Biochemist: This site on a sulfate transporter from Virgisporangium mixes exposed leucines and valines with polar and charged side chains. How does a binder cover the greasy parts without burying polar groups that have no partner?

The target is: MKALQSTVDGELTIVTVAAQNQRLQALLTGDAAVSVDLSGVTEVDTAGLQVLLLAVREAERVGVPLQFHSPSAPVRAVLDLTGLTDEVCSPEMSQA

The starting design, a 93-residue minibinder, is: SELEELSDEELAELAKAIVEEQGEDVEEALGPGVKELLAEVQDLILSRIRAMSRSKKREYLSLMKSRRPKPKGKLARIFDAFQEIVDELARRN

Predicted complex (target, then binder):
Amino acid sequence: MKALQSTVDGELTIVTVAAQNQRLQALLTGDAAVSVDLSGVTEVDTAGLQVLLLAVREAERVGVPLQFHSPSAPVRAVLDLTGLTDEVCSPEMSQA
Amino acid sequence: SELEELSDEELAELAKAIVEEQGEDVEEALGPGVKELLAEVQDLILSRIRAMSRSKKREYLSLMKSRRPKPKGKLARIFDAFQEIVDELARRN
Repeated sequence: MKALQSTVDGELTIVTVAAQNQRLQALLTGDAAVSVDLSGVTEVDTAGLQVLLLAVREAERVGVPLQFHSPSAPVRAVLDLTGLTDEVCSPEMSQA
Repeated sequence: SELEELSDEELAELAKAIVEEQGEDVEEALGPGVKELLAEVQDLILSRIRAMSRSKKREYLSLMKSRRPKPKGKLARIFDAFQEIVDELARRN
């Protein structure tokens, strides 16, 4: 069983959040585990952080394993400040 | 800089306003089916921001100010309103 491989590229901000969320949510509609590379994210704001966490929570809700990995420097800066690295980049939904 | 003049409570209120304003825009873009999960996500973010030291709150908000927030709407006005408060306090000192 192979995981779906995808990326987030460009801005993950209030300007782009609808398109970025639509792409992410579409990955969660199947049965395959999903692996998403964040190294191409050039900028992220609070709206982008909400979209990442929403994807994590939606994946947990529908039972699709989701992993974000390789956060770019802009993403890492936000995750480090908020202490949310393990919440976003965790390979499992251990709390559920 | 201007965020250095804000108290811990003022920084927390600014962060709350930003999360709520951007959350309204996210919900609008995503539709009502995600409202409950989005609220949980917002509560998580706000709880982490409130747990930050005052200096980390300033760092987070400075970072968000330097990013590309939507230039129109309440978010721009919220930042402008807080900036006016900071400028007034600096003028009195």

Structural biologist: The structures and binding effects here are all predictions, not experimental findings. At the start, binder helix 2 lies along target Gln50, Leu53 and Leu54, helix 1 touches target Thr46 and Ala47, and helix 3 reaches target Leu81 and Thr82. Mutations are always in the binder, and each design is compared with its parent, the best so far.

Biochemist: Is R48F+L63F neutral as far as binding goes?

Structural biologist: No, it is predicted to be detrimental, so the parent stays. Arg48 in binder helix 2 hydrogen-bonds to the target's Gly83 backbone and forms a salt bridge with its Glu87; phenylalanine only rests against them. Binder Phe63 meets target Val78 and Leu81 more fully than leucine does. Either mutation could be responsible.

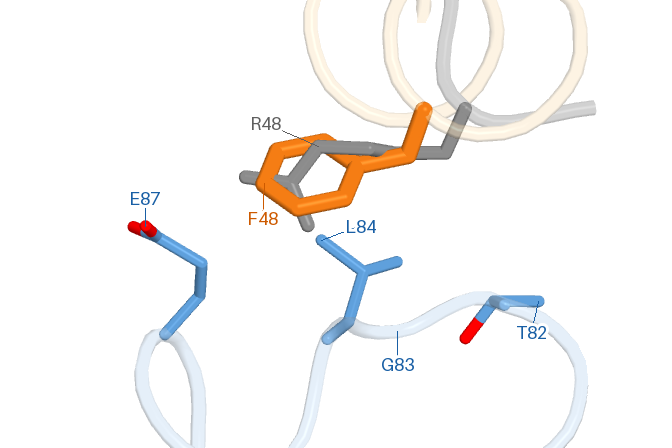
R48F is shown with the old side chain gray, the new one orange, and target Thr82, Gly83, Leu84 and Glu87 blue. These views use one predicted model apiece and draw its polar contacts as dashes; only those that persist from model to model count as bonds in the text.

Biochemist: What is the expected effect of P69K?

Structural biologist: Binding is expected to stay about the same, and the mutation is not kept. This loop proline only grazes target Ile14 and Asp45. Lysine pairs with target Glu11 and touches its Thr13 and Val15, but ordering a flexible side chain may cost what those contacts gain.

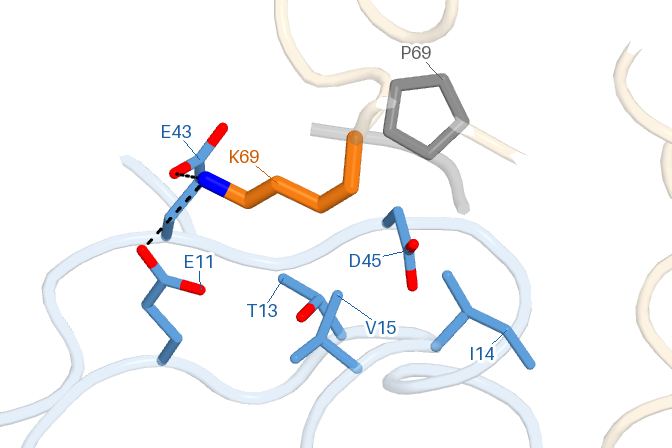
P69K is shown with target Glu11, Thr13, Ile14, Val15, Glu43 and Asp45.

Biochemist: What does E59A do to complex formation?

Structural biologist: It is predicted to leave it essentially unaffected, so the parent stands. Alanine, like glutamate, touches target Leu81 from helix 3, suggesting that this contact has no need of a carboxylate.

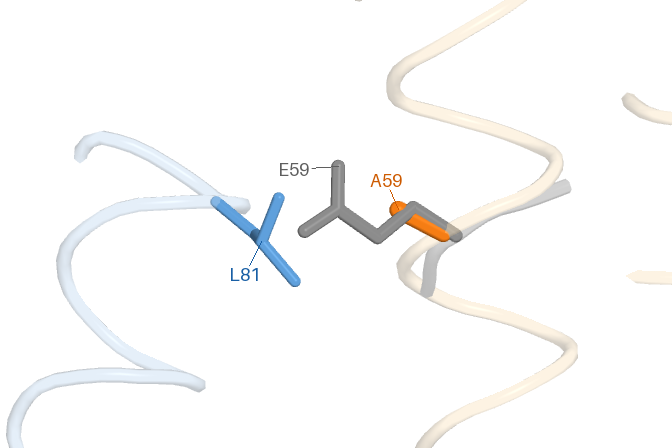
E59A is shown beside target Leu81.

Biochemist: If we make P69H, do we lose affinity?

Structural biologist: No, predicted affinity is roughly kept, though the parent retains proline. Histidine finds no lasting partner on the target, and proline's glancing contacts apparently leave little to lose.

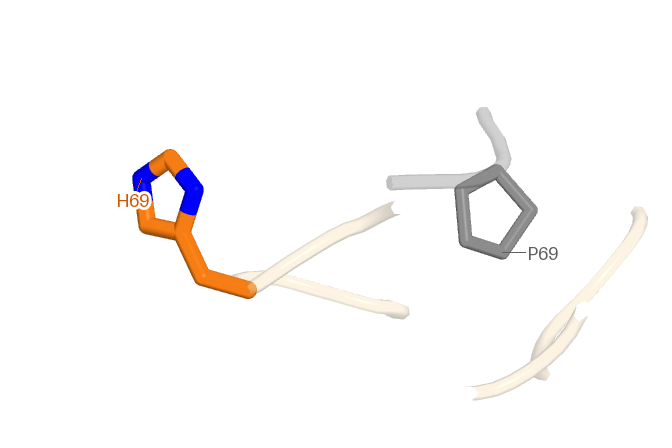
P69H is shown with the old binder laid onto the new pose and no target residue near enough to draw.

Biochemist: Is E59P a neutral change?

Structural biologist: No, it is predicted to be beneficial, and this becomes the parent. Proline still touches target Leu81, but the binder shifts. Its Ile45, Leu63 and Phe79 gain contacts with target Thr46, Val78 and Val17, respectively, while helix 1 loses hydrogen bonds to target Asp45 and Ala47. Since alanine removes the charge without benefit, proline's backbone constraint is the likelier cause.

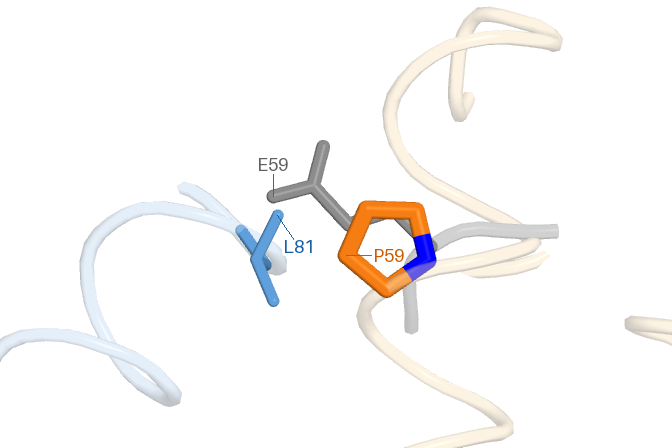
E59P is shown beside target Leu81.

Biochemist: What should I expect from L37Q?

Structural biologist: It is expected to have little effect on binding and is set aside. Leucine in binder helix 2 lies against target Arg57 and Glu58. Glutamine keeps the arginine contact and hydrogen-bonds to the glutamate, perhaps an even trade where water competes for the bond.

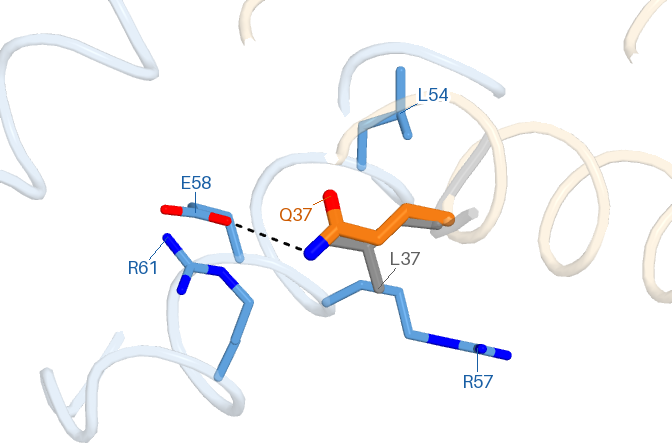
L37Q is shown with target Leu54, Arg57, Glu58 and Arg61.

Biochemist: How does Q83M affect complex formation?

Structural biologist: Complex formation is predicted to be favored, and the mutation is carried forward. Glutamine in binder helix 4 hydrogen-bonds to target Thr46, whereas methionine lies against target Asp45. Binder Asp80 and Val86 now reach target Ile14 and Thr46, and binder Arg68 pairs with target Glu43. A flexible nonpolar chain may let this helix settle more snugly.

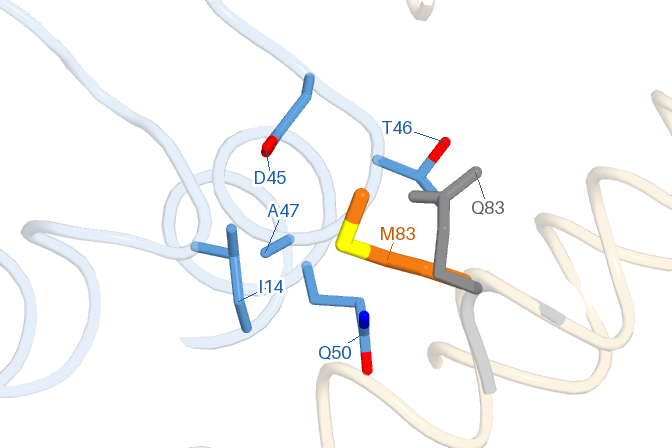
Q83M is shown with target Ile14, Asp45, Thr46, Ala47 and Gln50.

Biochemist: Do we lose affinity with E40F+F79Y?

Structural biologist: Yes, predicted affinity falls sharply, and the parent stays. In the parent, Glu40 forms a salt bridge with target Arg57, and Phe79 nestles among target Val17, Ala47, Gln50, Val51 and Leu54. The new design cannot be placed reliably, so its contacts are unknown. Removing the charge or pushing a hydroxyl into that largely nonpolar patch could each hurt.

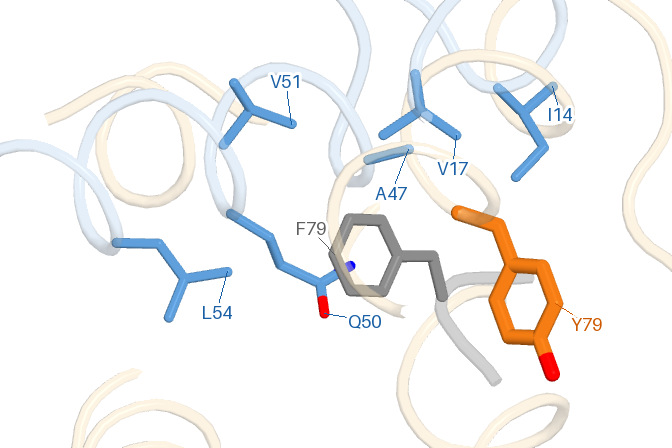
F79Y is laid onto the parent's pose beside target Ile14, Val17, Ala47, Gln50, Val51 and Leu54.

Biochemist: Is L38Q+F79L neutral for binding?

Structural biologist: No, it is predicted to be strongly detrimental and is dropped. Binder Leu38 covers target Leu54, while glutamine merely brushes target Gln50. Binder Leu79 leaves the phenylalanine's patch for target Asp45, and binder Gln42 loses its hydrogen bond to target Gln50. Lost nonpolar packing is a plausible cause, but the two mutations cannot be separated.

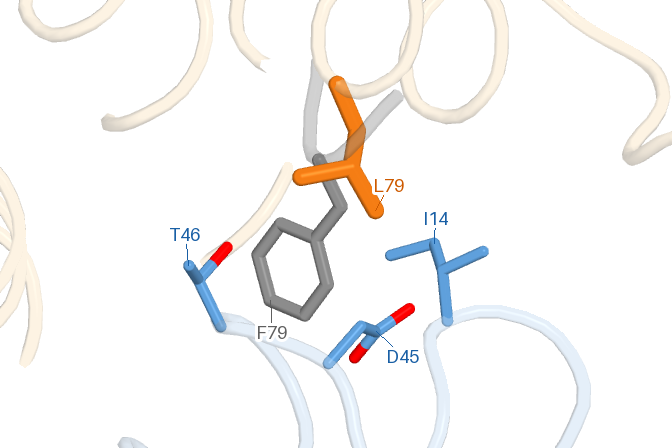
F79L is shown near target Ile14, Asp45 and Thr46, with the old binder laid onto the new pose.

Biochemist: In short, what is the expected effect of L38I+D80Y?

Structural biologist: It is expected to enhance binding, and both mutations enter the parent. Isoleucine keeps the contact with target Leu54, and tyrosine the one with target Ile14. Binder Leu37 and Leu75 gain contacts with target Leu54 and Asn21, although binder Arg68 loses its salt bridge. A ring may suit target Ile14 better than a carboxylate does, but neither mutation can take sole credit.

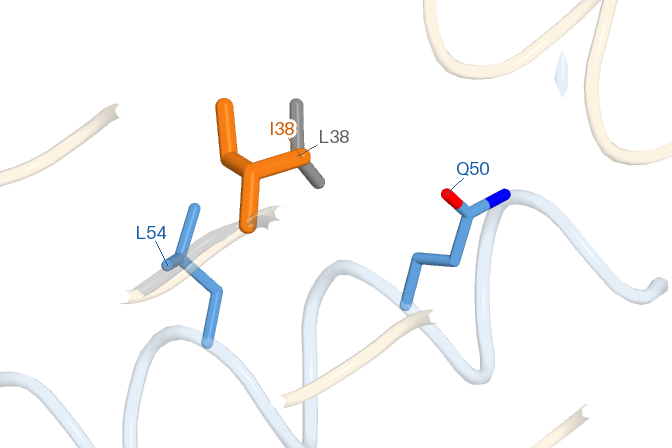
L38I is shown with target Gln50 and Leu54.

Biochemist: What is the prediction for complex formation with Y80H?

Structural biologist: It is predicted to be about unchanged, so tyrosine remains. Histidine also leans on target Ile14, suggesting that a smaller, more polar ring serves equally well.

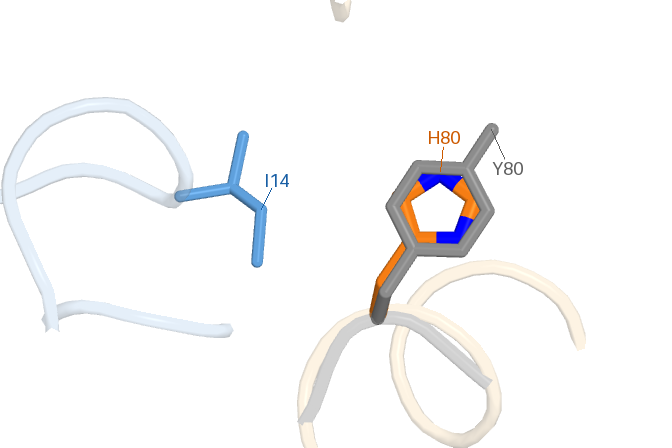
Y80H is shown beside target Ile14.

Biochemist: If we make R48K, does affinity suffer?

Structural biologist: No, modelled affinity holds about level, and the parent keeps arginine. Lysine still touches target Leu84 but lacks the bonds to target Gly83 and Glu87. Those may be dispensable, or a new salt bridge between binder Arg67 and target Glu11 may compensate. Their loss alone therefore need not explain R48F+L63F.

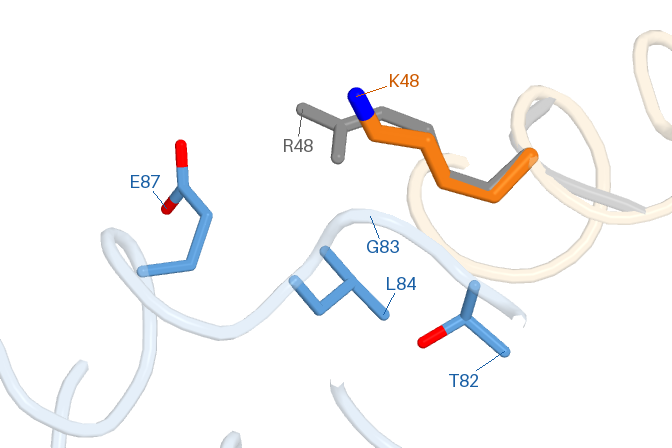
R48K is shown with target Thr82, Gly83, Leu84 and Glu87.

Biochemist: Does I45L count as neutral?

Structural biologist: Yes, it is predicted to be roughly neutral and is not adopted. From helix 2, both isomers cover target Leu49 and Leu53, though leucine gives up target Gln50, and binder Leu44 and Met52 lose some packing. Covering the target's leucines may be what matters here.

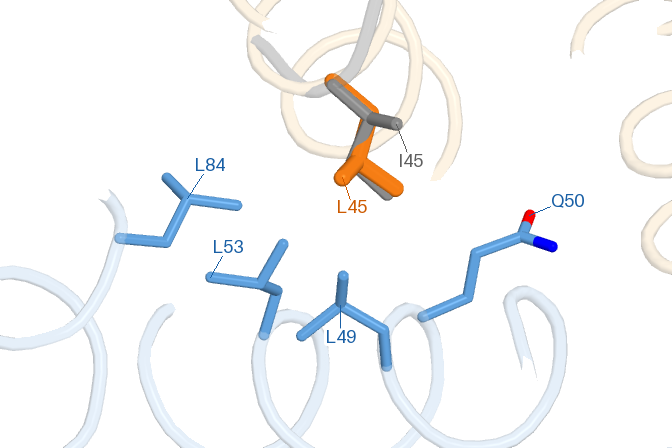
I45L is shown with target Leu49, Gln50, Leu53 and Leu84.

Biochemist: How is M83H expected to affect binding?

Structural biologist: It is expected to diminish it, so methionine stays. In this parent, Met83 spans target Ile14, Asp45, Thr46 and Ala47. Histidine reaches only the aspartate and threonine, and binder Phe79 also loses target Ala47. Like glutamine, it is more polar than methionine and probably fits this surface less well.

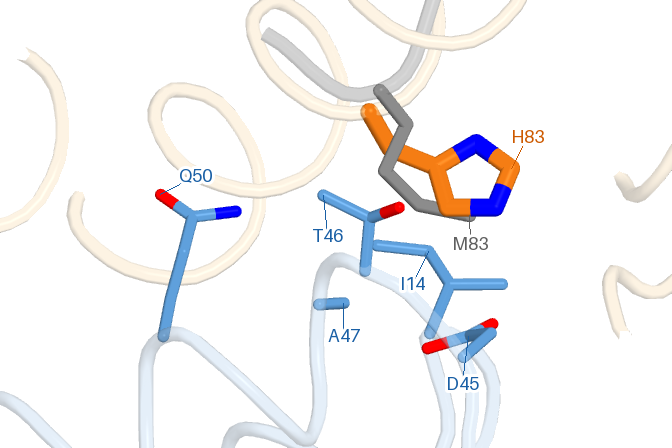
M83H is shown with target Ile14, Asp45, Thr46, Ala47 and Gln50.

Biochemist: What happens to complex formation with F82K?

Structural biologist: It is predicted to be strongly disfavored, and the parent stands. Phe82 in binder helix 4 lies over target Thr46 and Gln50. With lysine, no trustworthy arrangement emerges, so I can only infer that a charged chain is a poor substitute for the broad ring, even against polar residues.

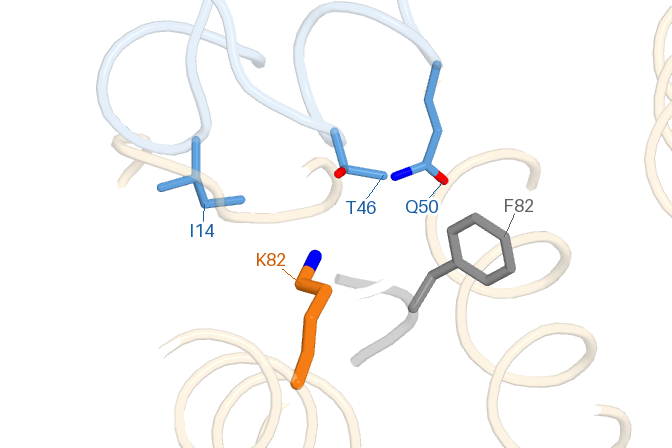
F82K is laid onto the parent's pose beside target Ile14, Thr46 and Gln50.

Biochemist: Does M64D cost us affinity?

Structural biologist: Yes, computed affinity falls steeply, and the mutation is discarded. This loop methionine rests on target Asp45 and Thr46, while aspartate holds no stable contact. The binder shifts, its Tyr60 loses a hydrogen bond to target Thr46, and some packing on target Leu54 and Leu81 disappears. Repulsion from target Asp45 may contribute.

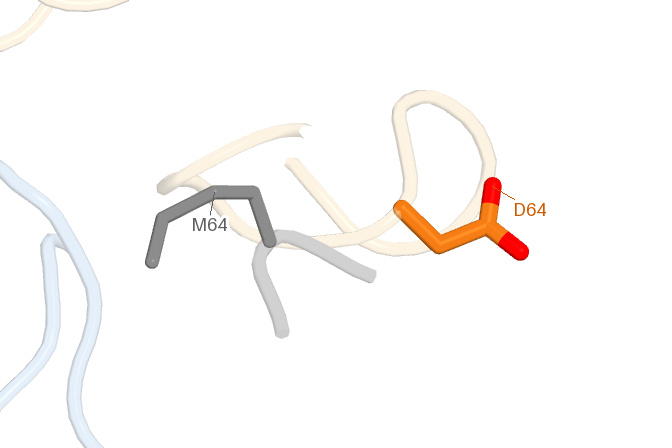
M64D is shown with the old binder laid onto the new pose and no target residue within drawing range.

Biochemist: Is binding indifferent to I49Y?

Structural biologist: No, the mutation is predicted to be detrimental and is left out. Isoleucine in binder helix 2 scarcely reaches target Thr82, and tyrosine has no consistent partner, so local contacts do not explain this. The effect may be indirect, since binder Ile38, Tyr60 and Leu63 lose contacts with target Leu54, Leu81 and Ala77, respectively.

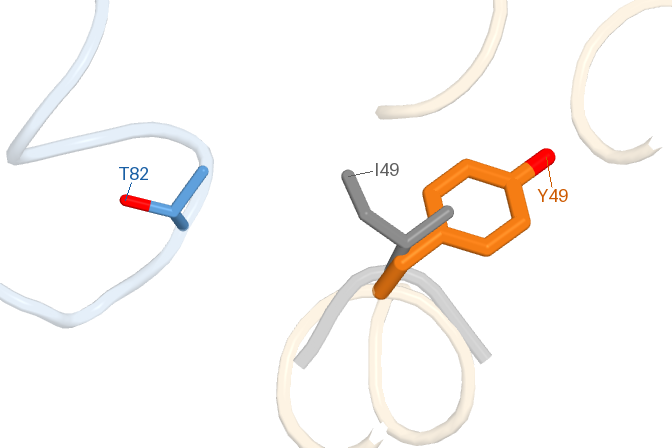
I49Y is shown near target Thr82.

Biochemist: What effect do you expect from K56M+F82Y?

Structural biologist: Binding is expected to weaken, so neither is kept. Methionine retains lysine's contact with target Leu81, and tyrosine still covers target Thr46 and Gln50. However, binder Tyr60 loses its packing on target Leu81, and binder Val86 on target Thr46. Either mutation might unsettle its neighbors.

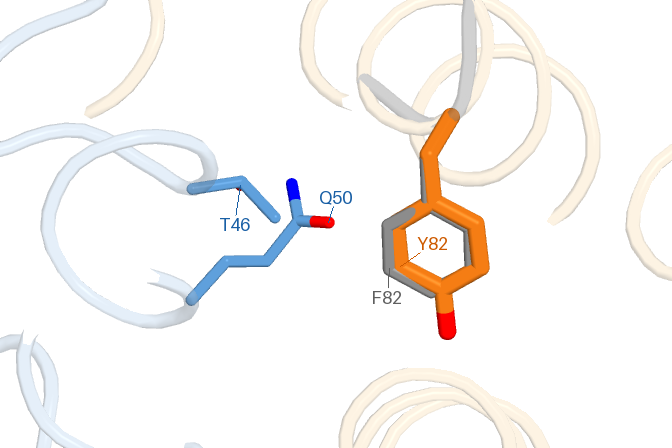
F82Y is shown with target Thr46 and Gln50.

Biochemist: Which design is best overall?

Structural biologist: The one carrying L38I+E59P+D80Y+Q83M. It is predicted to bind far better than the start, and its interface is modelled with confidence.

Its sequence is: SELEELSDEELAELAKAIVEEQGEDVEEALGPGVKELIAEVQDLILSRIRAMSRSKKRPYLSLMKSRRPKPKGKLARIFYAFMEIVDELARRN

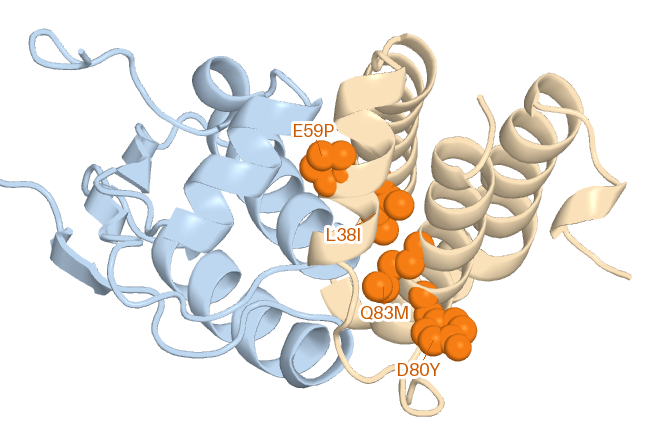
The final complex is shown with the target pale blue, the binder pale orange, and side chains that differ from the start as orange spheres.

Biochemist: So what does this target want from a binder?

Structural biologist: The predictions favor nonpolar packing, even around the target's polar Asp45, Thr46 and Gln50. The binder covers these with aromatic Phe82 and flexible Met64 and Met83, while its Phe79 fills the patch by target Val17 and Val51. Binder helix 2 supplies aliphatic side chains at 38, 41 and 45 for target Leu49, Leu53 and Leu54. Hydrogen bonds from binder Gln42 and Tyr60 to target Gln50 and Thr46 accompany that packing, as do salt bridges to target Arg57 and Glu87.

On the binder, the predictions also favor proline at 59 and accept tyrosine or histidine at 80, with some latitude at 37, 48 and 69. They argue against aspartate at 64, lysine at 82, polar replacements for Met83 and a bulky ring at 49. They lean toward keeping Phe79 too, although its replacements appear only alongside other mutations.